# Editing a minibinder against a Bacillales acetyltransferase

The surface covered by this binder lay on an acetyltransferase from Bacillales, where a strand near the N-terminus ran beside a helix. The 64-residue minibinder paired its first strand with the target's strand, rested its own helix on that strand's side chains, and spread its sheet over the target's helix. All structures and outcomes described here came from computer models, and none was checked in the laboratory.

Target sequence: MLIDTNEKLIRTERLFMRKPSIEDIDEFYEIVKNNEVDKWLAVSRGMSREEAEQYVGKLIEHWNQNGFGVWLVFNTTTGEMMGHCGLRYIDGTKDVEIMYLLDLKFWGNGYATEAAQAAIQYAFHTMKINRLIARIRSANDKSKNVLEKSGFKYTQDVNHEGHQLSYYECKEFIIR

Starting binder: MSKLEKVDKKAFELAEEKRKSGKYPVNYVIFIEKDEEDEDGEEYNVIIKFYKPGEIQYVFRYKM

Predicted structure:
Amino acid sequence: MLIDTNEKLIRTERLFMRKPSIEDIDEFYEIVKNNEVDKWLAVSRGMSREEAEQYVGKLIEHWNQNGFGVWLVFNTTTGEMMGHCGLRYIDGTKDVEIMYLLDLKFWGNGYATEAAQAAIQYAFHTMKINRLIARIRSANDKSKNVLEKSGFKYTQDVNHEGHQLSYYECKEFIIR
Amino acid sequence: MSKLEKVDKKAFELAEEKRKSGKYPVNYVIFIEKDEEDEDGEEYNVIIKFYKPGEIQYVFRYKM
Repeated sequence: MLIDTNEKLIRTERLFMRKPSIEDIDEFYEIVKNNEVDKWLAVSRGMSREEAEQYVGKLIEHWNQNGFGVWLVFNTTTGEMMGHCGLRYIDGTKDVEIMYLLDLKFWGNGYATEAAQAAIQYAFHTMKINRLIARIRSANDKSKNVLEKSGFKYTQDVNHEGHQLSYYECKEFIIR
Repeated sequence: MSKLEKVDKKAFELAEEKRKSGKYPVNYVIFIEKDEEDEDGEEYNVIIKFYKPGEIQYVFRYKM
């Protein structure tokens, strides 16, 4: 019996986004093993293969448990995996956060903003929530720019286990 | 070509046609989900949403 992992597909002008599966681990690992700018994924120098496998497993588990999660992001023209973007619960709360990481070679083209905006629209339209959180390291100017372009507003800084994080919030506006 | 691939292509063509018409905001997103009520498992719900952040949104719904 085939398992259909593409049941919740998002497409934009340049991207398609689909649920992760275990067959994606090796390609995802190639993206995250040397990613110097992803301060969210627990290591400053990138992930080991074992860490990438465990991480993808957690993304899949979140989808299975909650019916929403983090998508893998692909270039619609080339089919190349570019990274991941999506939504997850903040542990111990019902708050939903957006998170994303694209391979460094795709930066500077508006792709992260395009993916983030698509995930935001999914949250507001499909999940019917009206508020999203984003958490980034305070020194991460690139992610700050993506969040601000996506309609997030800074709320506060928090020192969490020795890491300085900046919190951002995006609310769905009432149409007038 | 699989059914999903045909739906994806058609949905993209529809979205581009509407964007080029000039009647809607230029930003859009397409959601494609399998129709869980279709027992044969061959139909998809397609949502094409044109938006400006924080403003009026235009939503189009299809079964394909």

Each variant was made from the incumbent, meaning the best design up to that point. Edits always refer to the binder.

## The binder's loop and the paired strands

The first edit, I56K, was predicted to be advantageous, and the variant became the incumbent. In a binder loop, I56 had rested against target I175, whereas the lysine found no lasting partner. The contacts did not explain the gain, although a charged side chain may suit a partly exposed loop better than a hydrophobic one.

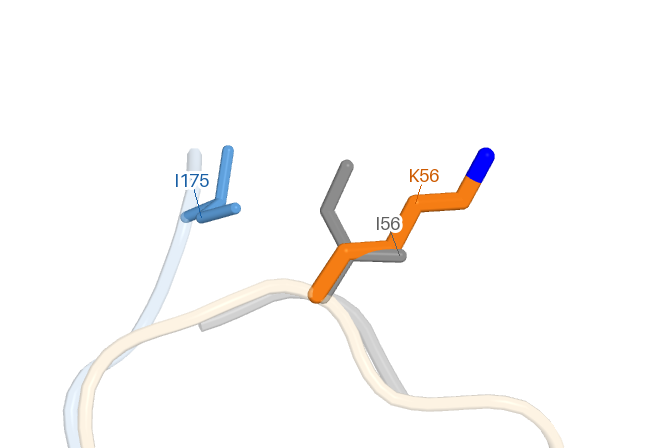
I56K near target I175, with the old side chain in gray, the new one in orange and the target in blue. Here and below, any dashes link polar atoms that lie close in one sampled model; the text counts only contacts that most of the models share.

Combining D8E, V29T and I32V greatly reduced predicted binding. In the incumbent, D8 on the binder's helix formed a salt bridge with target R11. On the first strand, V29 touched target A118 and Q121, while I32 paired with target L9. The variant could not be placed reliably on the target, and none of these seemingly mild edits could be blamed individually.

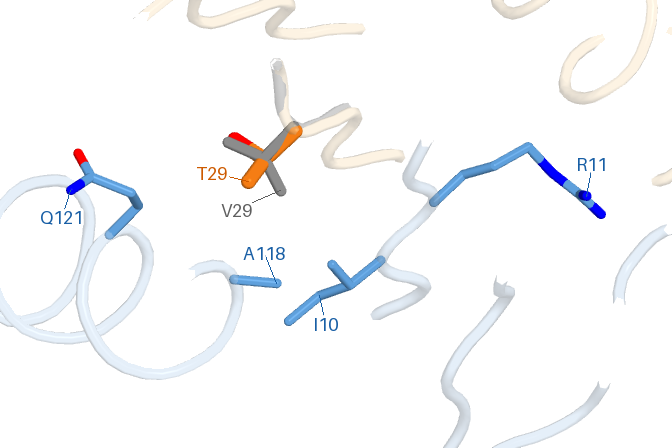
V29T, overlaid on the earlier design's pose, with target I10, R11, A118 and Q121.

F31Y was predicted to be severely damaging. From the binder's first strand, F31 had nestled among target I10, Q121, Y122 and H125. Tyrosine hydrogen-bonded to the backbone of target A118 and Y122 but gave up the packing with Q121 and H125, and neighboring contacts rearranged. Making room for the hydroxyl probably cost more than its hydrogen bonds returned.

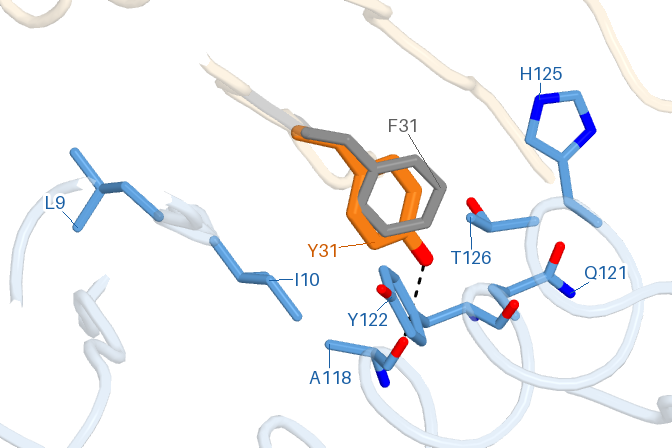
F31Y among target I10, A118, Q121, Y122 and H125.

With D8R, predicted binding was sharply reduced. The aspartate on the binder's helix had lain against target R11 and complemented its charge, and the arginine variant had no dependable binding arrangement. Replacing attraction with repulsion between positive side chains was the likely cause.

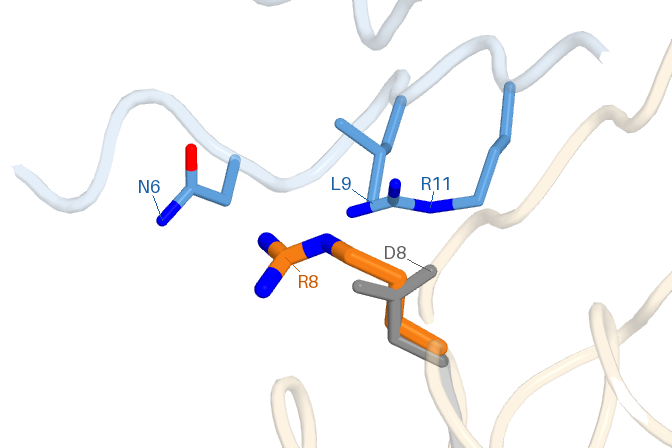
D8R, overlaid on the earlier design's pose, with target N6, L9 and R11.

## Across the target's helix

The edit F31L reduced predicted binding. Leucine still reached target I10, Y122 and H125, but no longer Q121. It preserved the hydrophobic character of the position, so the result suggested that the size and flat shape of phenylalanine also mattered.

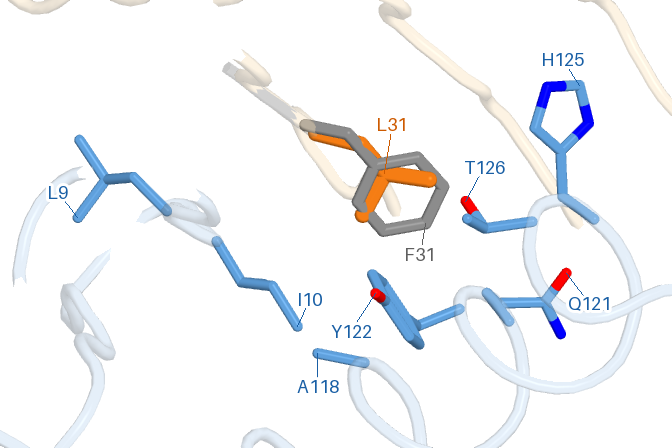
F31L beside target I10, Q121, Y122 and H125.

Y51K, on the binder's second strand, was predicted to be highly damaging. The tyrosine had lain across target Q117 and Q121, and with lysine the binder's placement became uncertain. A flexible, charged chain was probably a poor substitute for a broad ring against these glutamines.

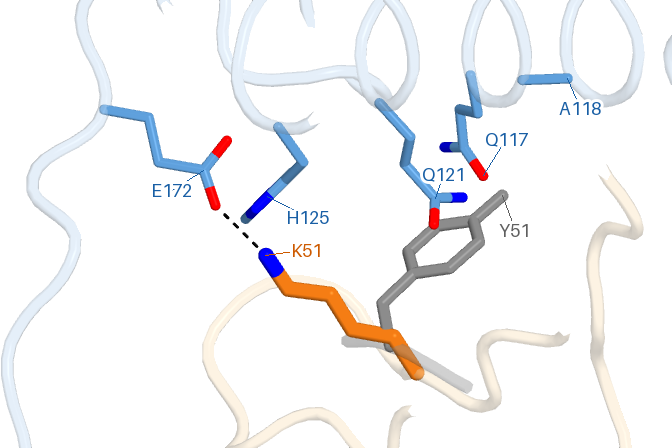
Y51K with target Q117, A118, Q121, H125 and E172.

Predicted binding was greatly reduced when I30G, F31Y and V59I came together. On the first strand, G30 kept the backbone hydrogen bond to target R11 but lost isoleucine's packing against it. Y31 bonded to the backbone of target Y122 and again let go of Q121 and H125. On the third strand, I59 lost valine's faint contact with target H125. F31Y had been harmful alone, so the share of the other edits remained unclear.

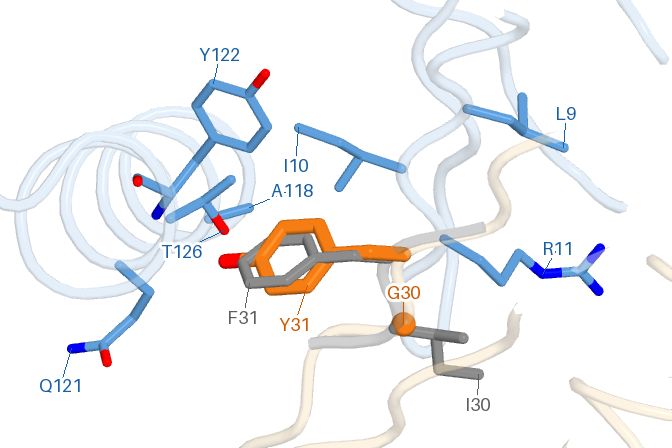
F31Y and I30G with target I10, R11, A118, Q121 and Y122.

The Y51S variant showed much reduced predicted binding. Serine gave up the ring's contacts with target Q117 and Q121 and only grazed I175. Elsewhere, binder K49 and Q57 gained hydrogen bonds, while the binder's helix lost some packing on target R11 and E13. Serine was presumably too small to cover the glutamines.

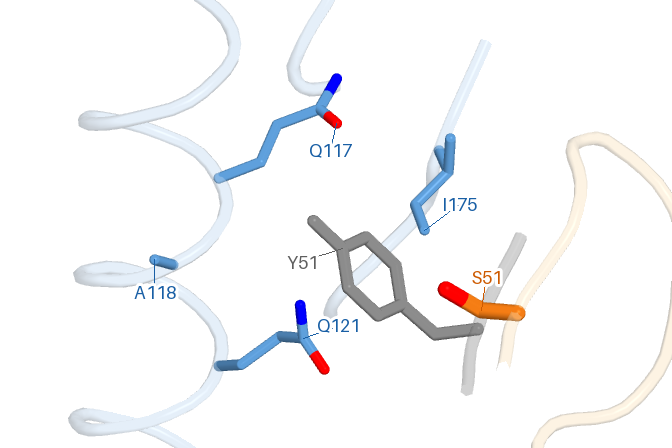
Y51S near target Q117, A118, Q121 and I175.

Q57N improved predicted binding and joined I56K in the incumbent. In the binder's loop, glutamine had only brushed target Q121 and E172, and the shorter asparagine made no consistent contact. Binder Y28 also lost touch with target T12. Nothing in these contacts accounted for the improvement, though asparagine may have fitted the loop's shape better.

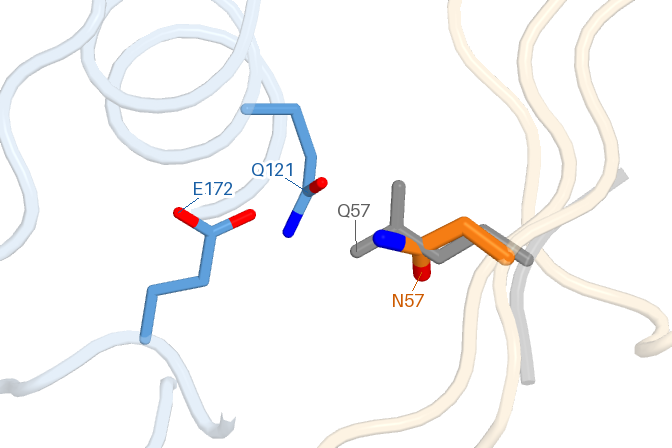
Q57N with target Q121 and E172.

## Along the binder's first strand

On its own, I32V was predicted to be damaging. Like isoleucine, valine packed against target L9 and hydrogen-bonded to its backbone, and binder R19 even gained a salt bridge with target E13. The contacts offered no clear explanation, but the smaller side chain may have fitted less snugly.

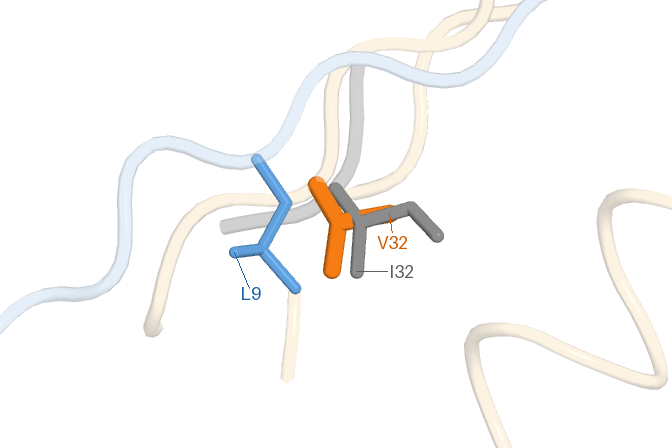
I32V next to target L9.

F31L, now made in the incumbent carrying Q57N, strongly reduced predicted binding. Once more, leucine retained target I10, Y122 and H125 while missing Q121. Seeing the same loss in both backgrounds supported the idea that leucine underfilled this site, although it did not explain the larger penalty here.

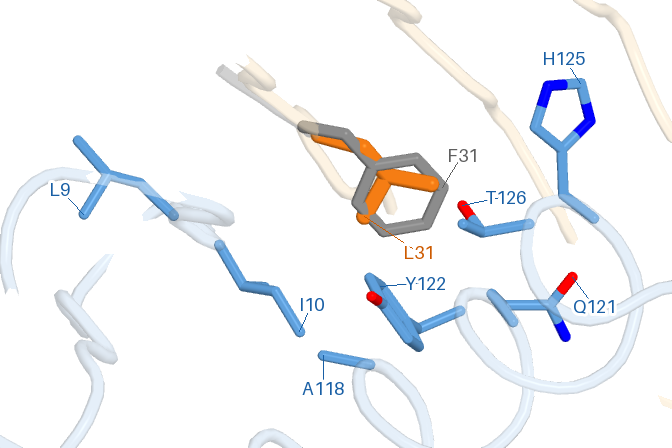
F31L among target I10, A118, Q121, Y122 and H125.

The models predicted I30R to be very damaging. Arginine preserved both the backbone hydrogen bond and the packing with target R11, but it brought a positive charge close to that residue's own. Binder F12 lost its contact with R11, and binder Y28 and Y51 also lost interactions. Repulsion and crowding could both have contributed.

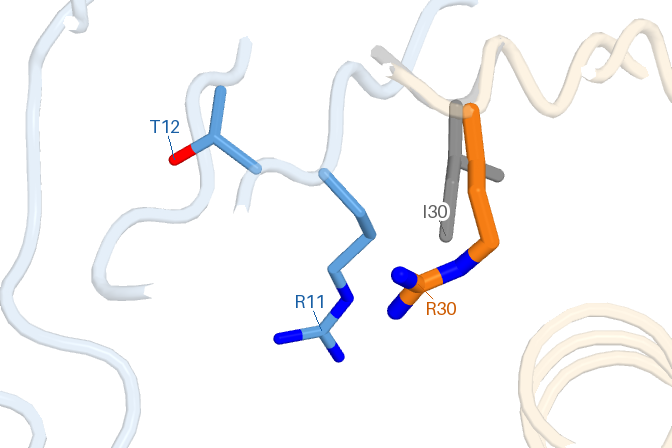
I30R beside target R11 and T12.

A variant with I32V, Y51D and R61I had greatly reduced predicted binding. Beforehand, binder I32 paired with target L9, Y51 covered target Q117 and Q121 with a hydrogen bond to the former, and R61 on the third strand skimmed target H125. Afterwards, no trustworthy model of the complex emerged. Losing the ring at position 51 was a plausible cause, given the lysine and serine results, but this variant did not isolate it.

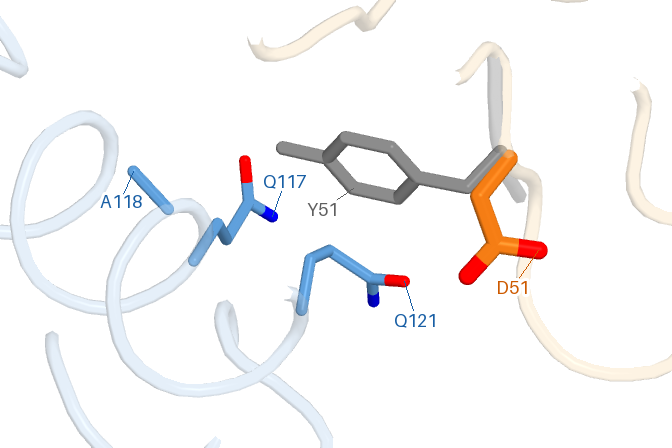
Y51D, overlaid on the earlier design's pose, with target Q117, A118 and Q121.

Predicted binding was markedly reduced by I30F. Phenylalanine maintained the backbone bond and side-chain contact with target R11, yet binder F12 came away from R11 and binder E33 stopped packing against target K8. Arginine at position 30 had cost the same F12 contact, which suggested that a bulky residue here interfered with the binder's helix, whatever its charge.

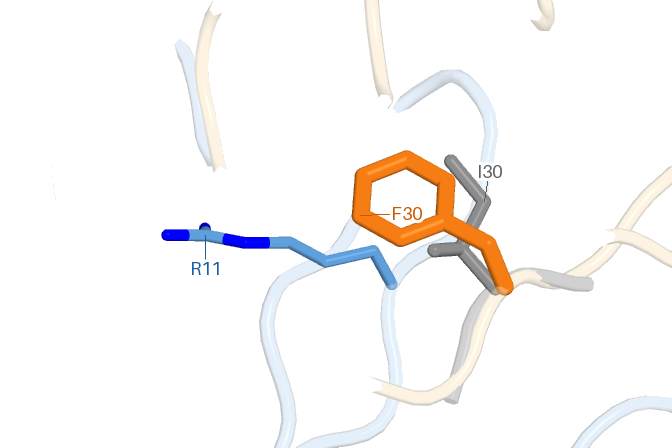
I30F next to target R11.

E33M was predicted to be strongly damaging. The glutamate had both touched target K8 and formed a salt bridge with it. Methionine still touched K8 and also reached target T126, but the extra packing apparently could not replace the charge pairing.

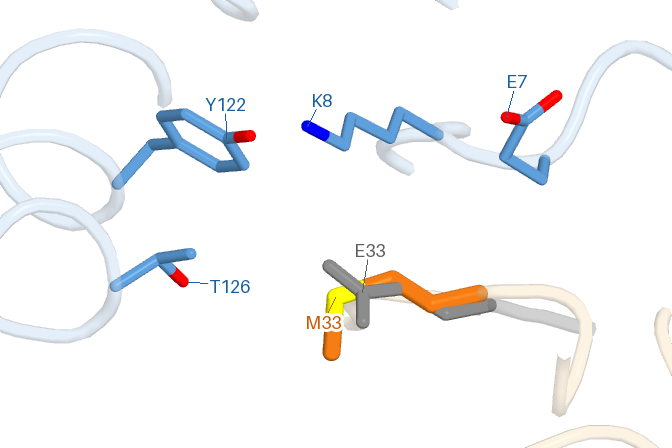
E33M with target E7, K8, Y122 and T126.

## The binder's helix and second strand

L14I was predicted to be tolerated, with binding essentially unchanged, and the incumbent stayed. Neither leucine nor isoleucine at this position on the binder's helix held a contact with the target, consistent with a conservative swap outside the interface.

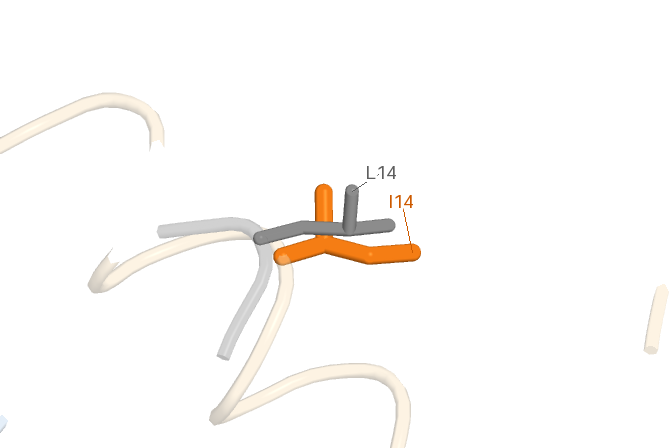
L14I, with no target residue near enough to be drawn.

Together, I47T, Y51F and P53L improved predicted binding, and all three were carried forward. On the second strand, T47 touched target H125 as isoleucine had. F51 lost tyrosine's hydrogen bond to target Q117 but kept a ring over Q117 and Q121. In the loop, L53 reached target G151, where proline had had no stable partner. Binder K34 gained backbone pairing and packing with target E7, and binder Y28 regained target T12, while binder E33 lost its packing on target K8. The new loop contact may have helped, but no single edit could be credited.

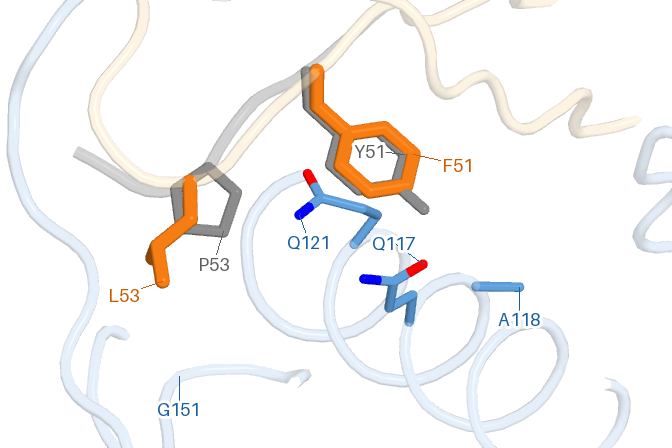
Y51F and P53L with target Q117, A118, Q121 and G151.

## The whole interface

The best design carried I47T, Y51F, P53L, I56K and Q57N. Its interface was modelled with confidence, and its predicted binding was greatly improved over the start. In this complex, binder K56 did lie against target I175, and binder R61 hydrogen-bonded to target H125.

Final binder: MSKLEKVDKKAFELAEEKRKSGKYPVNYVIFIEKDEEDEDGEEYNVTIKFFKLGEKNYVFRYKM

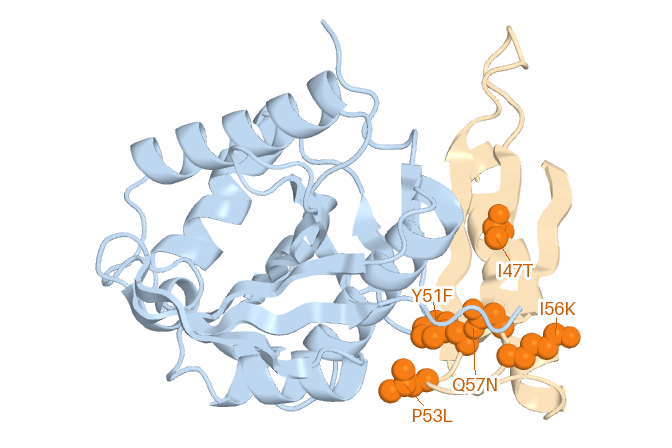
The final complex, with the target in pale blue, the binder in pale orange and the side chains that differ from the start as orange spheres.

For this target, the predictions favored a binder whose positions 30, 32 and 34 paired through the backbone with target R11, L9 and E7. Isoleucine was preferred at 30, where larger residues fared badly, and at 32, where valine fell short. Position 31 did best with phenylalanine among target I10, Q121, Y122 and H125, and even tyrosine and leucine were poor substitutes.

Around that strand, the models favored acidic side chains near the target's basic ones: aspartate at binder position 8 for target R11, and glutamate at 33, although its contact with target K8 came and went. They also favored an aromatic ring at 51 over target Q117 and Q121, with the hydroxyl dispensable in the final combination.

The changes to avoid, by these predictions, were a positive charge beside target R11, extra bulk at position 30, and a small or charged residue at 51. Every predicted gain came from editing the binder's second strand or the following loop while leaving the first strand's sequence intact.